# Swapping residues in a minibinder against a Planctomycetaceae STAS domain protein

The target is a STAS domain protein from Planctomycetaceae.

Target sequence: MESRFFKIAVDEDVARVDVLRDRLTEEDNIEEFGQELTSLVEKQKVTRIVLNMERVKYFTSSVIGKLIMLHRRMSRSDGQMVLANLPPEAEEILSTSQLLTYFNTSATDNGANSGVQA

Starting binder: MSEEEREERLDRIDELFERLQNMFEYARENGKAPTKEQKKEVIELMEEMEEEDPELGKLAKALVEAFAKEVRERRERRRRR

All structures and binding effects described here are computed, and none has been measured.

## L63E/A68M

In binder helix 3, L63 rests against target S61, I64 and G65, while A68 has no lasting target contact. Swapping both is predicted to diminish binding severely, so the starting design remains the parent. The mutant cannot be placed reliably on the target. Burying a charge at 63 is a plausible cause, though this pair alone cannot separate the swaps.

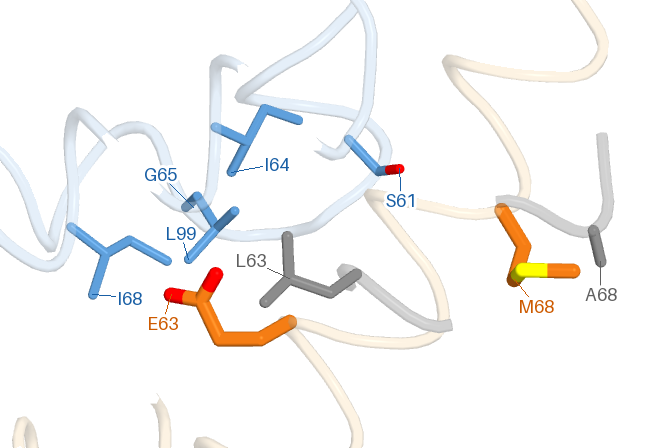
L63E/A68M laid onto the parent's pose near target S61, I64 and G65, with old side chains gray, new ones orange and target residues blue. The close-ups each come from a single predicted structure, whose polar contacts are dashed; the text goes by what most predictions agree on, which may be fewer bonds.

## L63V/E70D

This mutant shortens both L63 and E70. The binder's E70 touches target T60, hydrogen bonds to S61, including its backbone, and sits near the like-charged E26. The modelled interaction is about as strong as before, and the parent stays.

V63 only grazes target I68, while D70 keeps the hydrogen bonds to S61. Binder F67 now leans on that serine, and binder R28 loses its bond to it. A shorter acid apparently can do the job at 70.

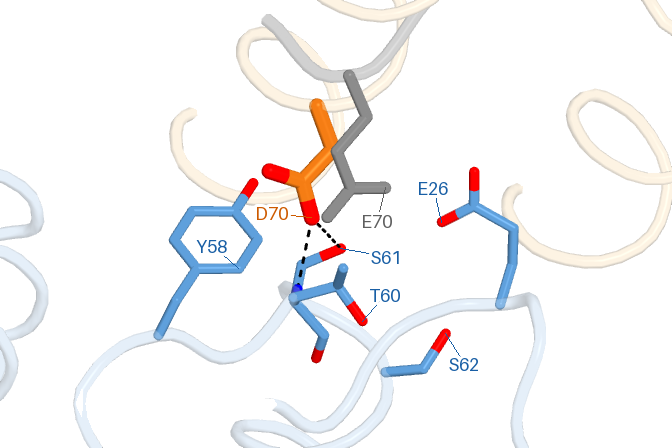
E70D beside target E26, T60 and S61.

## D11M/L59F

D11 in binder helix 1 forms a salt bridge with target R76, and L59 in helix 3 nestles against target I68, L99 and Y102. The mutant is expected to be a far weaker binder and is dropped. No trustworthy bound arrangement emerges. Losing the salt bridge, crowding the hydrophobic patch with a ring, or both could be responsible.

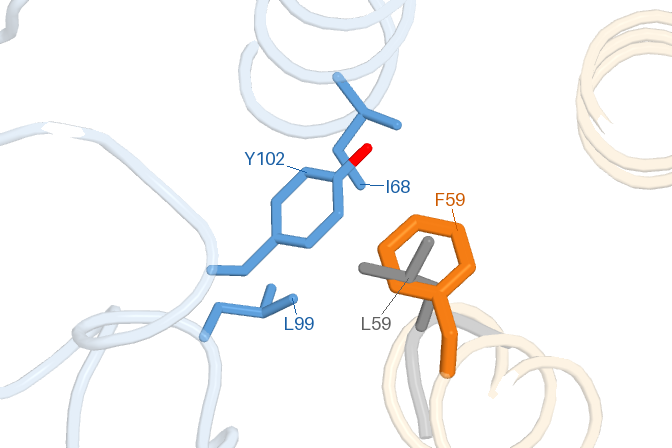
L59F laid onto the parent's pose, with target I68, L99 and Y102.

## F67Q

F67, in binder helix 3, only brushes target S61. Glutamine here leaves predicted binding essentially unchanged, so the parent is kept. Q67 hydrogen bonds to target S61 while binder R28 stops doing so, which may amount to an even trade.

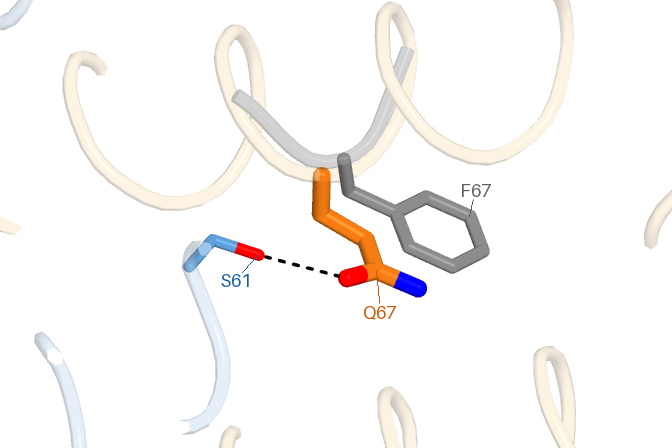
F67Q next to target S61.

## R28V/L63V

R28 in binder helix 1 makes a salt bridge with target E26 and hydrogen bonds to S61 and S62. Binder L63 covers target S61, I64 and G65. Turning both into valine is predicted neither to stabilize nor to destabilize the complex, and neither swap is adopted.

V28 has no persistent partner and V63 just reaches target I68, but binder F67 settles against target S61 and S62, perhaps compensating. The arginine's polar network looks dispensable in this setting.

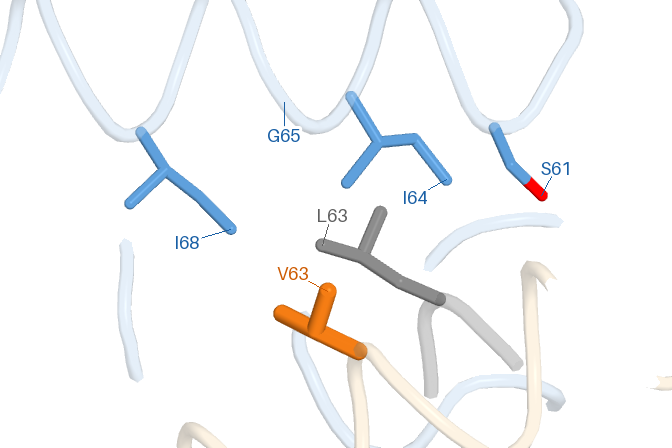
L63V among target S61, I64, G65 and I68.

## A66M

The small A66 in binder helix 3 makes only glancing contact with target S61 and I64. With methionine, the modelled interaction gets stronger, and this mutant becomes the parent. M66 lies against both of those target residues and extends to S97. Its long, flexible side chain probably fills space that alanine leaves empty.

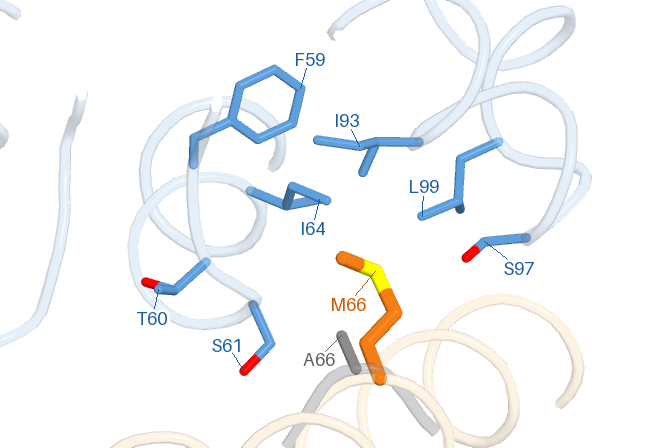
A66M with nearby target residues, including S61, I64 and S97.

## L10A/E70K

In the new parent, L10 of helix 1 leans on target R76, while binder E70 touches target T60 and hydrogen bonds to S61. The two swaps are predicted to destabilize the complex greatly and are discarded. There is no dependable pose to inspect. Lysine cannot accept hydrogen bonds as a carboxylate does, which makes it a suspect, but trimming L10 may also contribute.

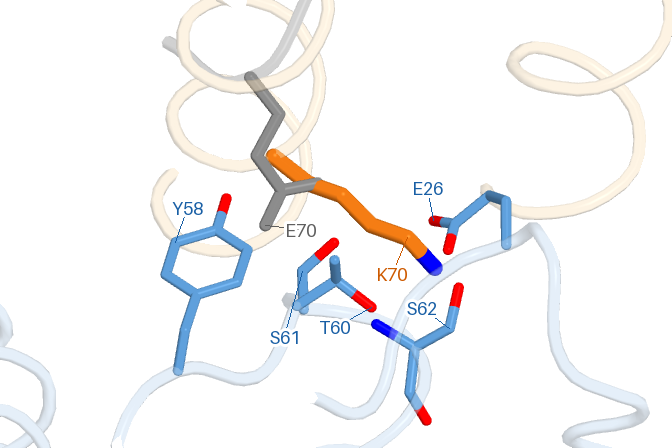
E70K laid onto the parent's pose near target E26, T60 and S61.

## F17Y/E70R

F17 in binder helix 1 sits against target I68 and M69. It gains a hydroxyl, while E70, the partner of target T60 and S61, becomes arginine. The modelled interaction gets much weaker, and the parent stands. The binder finds no convincing placement. A positive charge at 70 is again a likely cause, although a hydroxyl beside hydrophobic residues could carry its own cost.

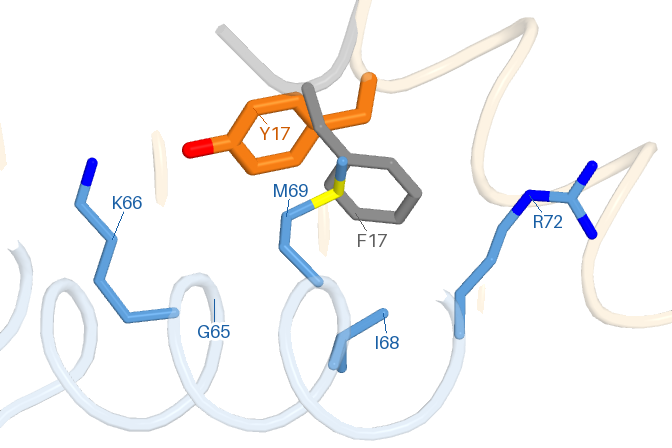
F17Y with target G65, I68, M69 and R72.

## E70K

Here the only change is at binder E70, with its hydrogen bonds to target S61. Lysine is predicted to diminish binding sharply and is not kept. Even this single swap leaves the bound position uncertain, so it is enough to account for the L10A/E70K result. Since aspartate is tolerated, the site probably needs a hydrogen bond acceptor, despite the target's acidic E26 nearby.

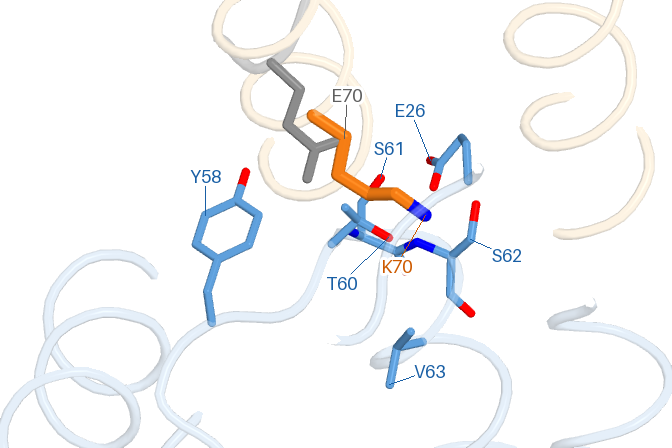
E70K alone, laid onto the parent's pose beside target T60, S61 and S62.

## L10V/L59P

Binder L10 contacts target R76, and binder L59 contacts target I68 and Y102. With valine and proline in their places, the mutant is expected to bind about as well as the parent, which is retained.

V10 lets go of the target, while P59 keeps the leucine's partners. Binder I13 gains contact with target M69, and target R72 picks up binder L56 and a salt bridge from binder D53. Meanwhile, binder D14 loses its salt bridges to target R72 and R76, and binder R28 its bond to target S62. Proline often disrupts helices, but here the gains and losses seem to cancel.

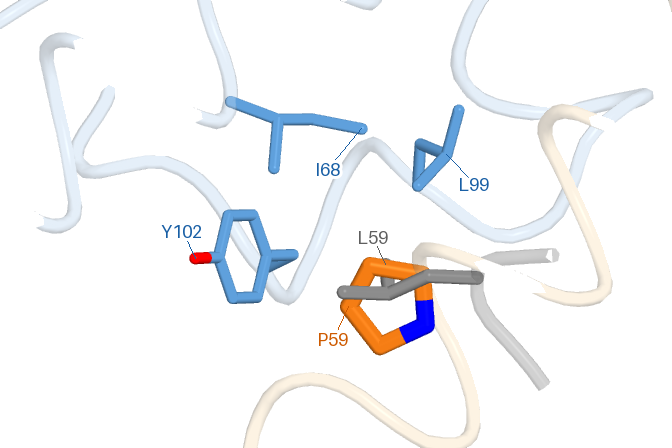
L59P facing target I68, L99 and Y102.

## A68M

Binder A68, which has no regular partner on the target, is now swapped by itself. The predicted stability of the complex hardly moves, and the parent stays. M68 does not engage the target either, and binder M66 slips off target S97. This points to L63E as the likelier problem in L63E/A68M, although the parent has changed since.

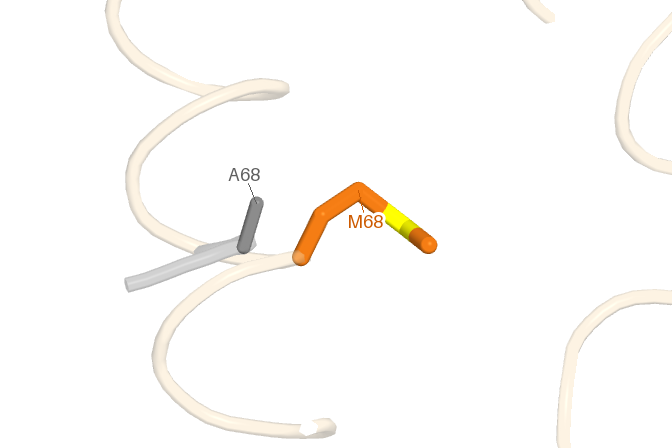
A68M, with no target residue close enough to draw.

## F67L

This swap replaces the binder's F67, lightly touching target S61, with leucine. It is predicted to destabilize the complex and is set aside. L67 still skims the serine, and binder M66 loses target S97. That same loss comes without a penalty in A68M, so the contacts do not explain the result.

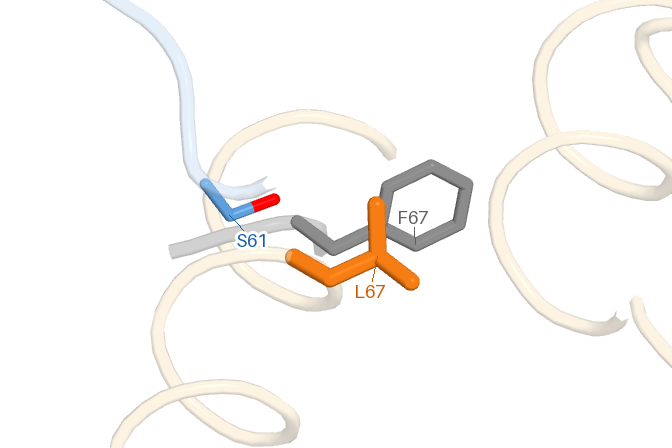
F67L next to target S61.

## E7V

E7, in binder helix 1, has only marginal contact with target R76 in this parent. The valine mutant is expected to be a weaker binder, so glutamate stays. V7 makes no sustained contact, binder R28 loses its salt bridge to target E26, and binder M66 parts from target S97. Removing an acid near the target's arginines may cost electrostatic attraction, which acts even without close contact.

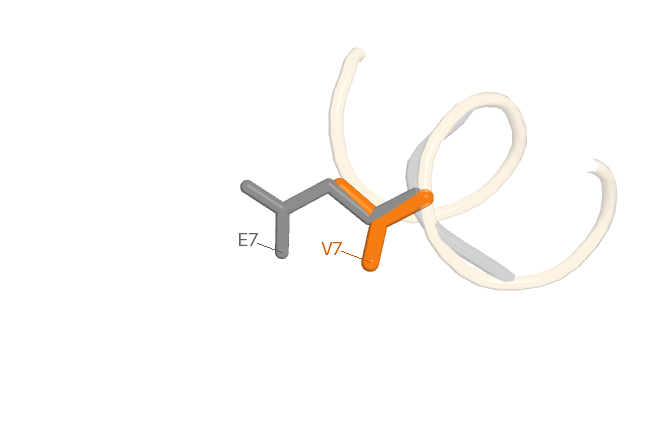
E7V with the old binder laid onto the new pose, and no target residue near enough to draw.

## A62V

A62 in binder helix 3 lies against target S97 and L99. Valine makes no real difference to the modelled interaction and is not carried forward. V62 meets the same target residues, suggesting that a little extra bulk fits but reaches nothing new.

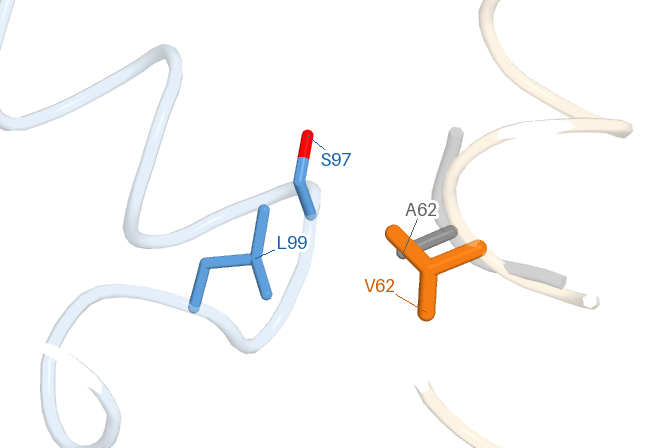
A62V beside target S97 and L99.

## L59Q/A62Y

Two neighbours on binder helix 3 change together: L59, which touches target I68 and Y102, and A62, which touches target S97 and L99. The pair is predicted to diminish binding, leaving the parent in place.

Q59 contacts target L99 and Y102 but not I68, Y62 contacts target S97 and Q98 but not L99, and binder L56 reaches target R72. A polar amide may suit this hydrophobic patch poorly, or tyrosine may be too large for alanine's spot.

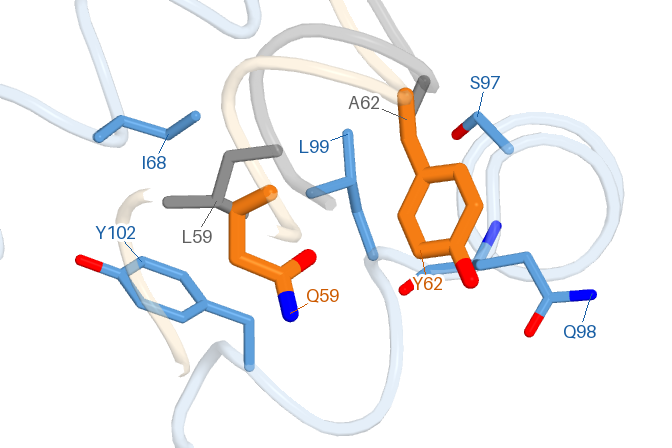
L59Q/A62Y with target I68, S97, Q98, L99 and Y102.

## L56F/L59I

L56 in binder helix 3 has no consistent target contact, while L59, a turn along, meets target I68 and Y102. These swaps are predicted to boost binding greatly, and the mutant becomes the parent.

F56 rests on target I68 and R72, and I59 adds target L99 to the leucine's partners. Binder E70 also fits more closely against target S61. The ring plausibly extends the hydrophobic contact while isoleucine fits beside it, but neither swap is tested alone, so the credit belongs to the pair.

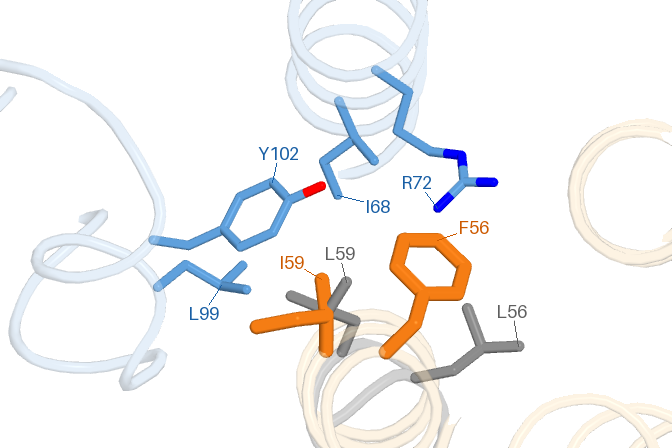
L56F/L59I with target I68, R72, L99 and Y102.

## M66F/F67W

Binder M66 now contacts target T60, S61 and I64, while binder F67 scarcely reaches S61. With bulkier aromatic residues at both positions, the modelled interaction stays about level, and the parent is kept. F66 adds target I93 and S97, and W67 remains peripheral. Touching more residues evidently does not guarantee stronger predicted binding.

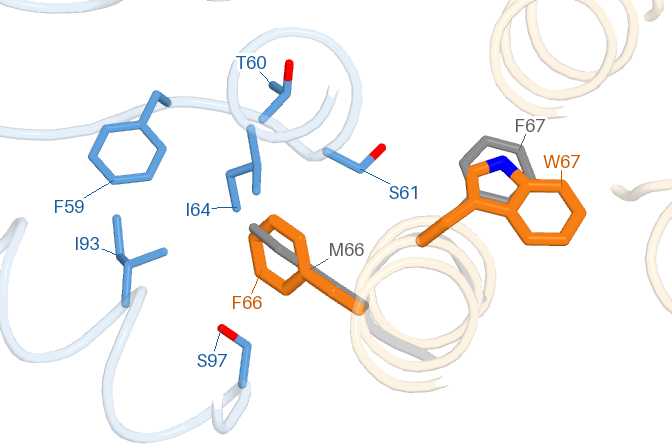
M66F/F67W near target T60, S61, I64, I93 and S97.

## What the predictions favor

The best design overall is L56F/L59I/A66M, expected to be a far stronger binder than the start, with a confidently modelled interface.

Final binder: MSEEEREERLDRIDELFERLQNMFEYARENGKAPTKEQKKEVIELMEEMEEEDPEFGKIAKALVEMFAKEVRERRERRRRR

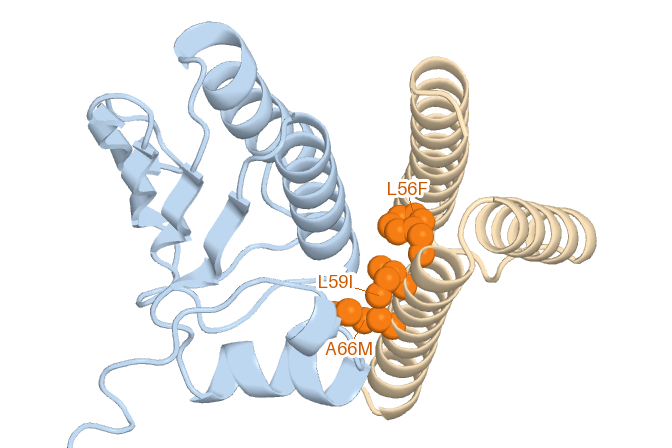
The whole final complex, with the target pale blue, the binder pale orange and side chains that differ from the start as orange spheres.

The predictions favor hydrophobic coverage of target I68, L99 and Y102, supplied by binder F56 and I59 together, with a small residue at 62 and F17 reaching across target I68 and M69. Near target S61 and I64, they favor a sizeable nonpolar side chain at binder position 66 and leucine or valine at 63. Position 70 appears to need an acid that hydrogen bonds to target S61. On helix 1, the binder's E7, D11 and D14 complement the basic patch of target R72 and R76 and are best left acidic, though only E7 is tested alone.

The clearest things to avoid are a positive charge at binder position 70 and, probably, an acid at 63. E7V, F67L, D11M/L59F and L59Q/A62Y also weaken predicted binding. Binder positions 28 and 68 look more forgiving, at least for the swaps tried.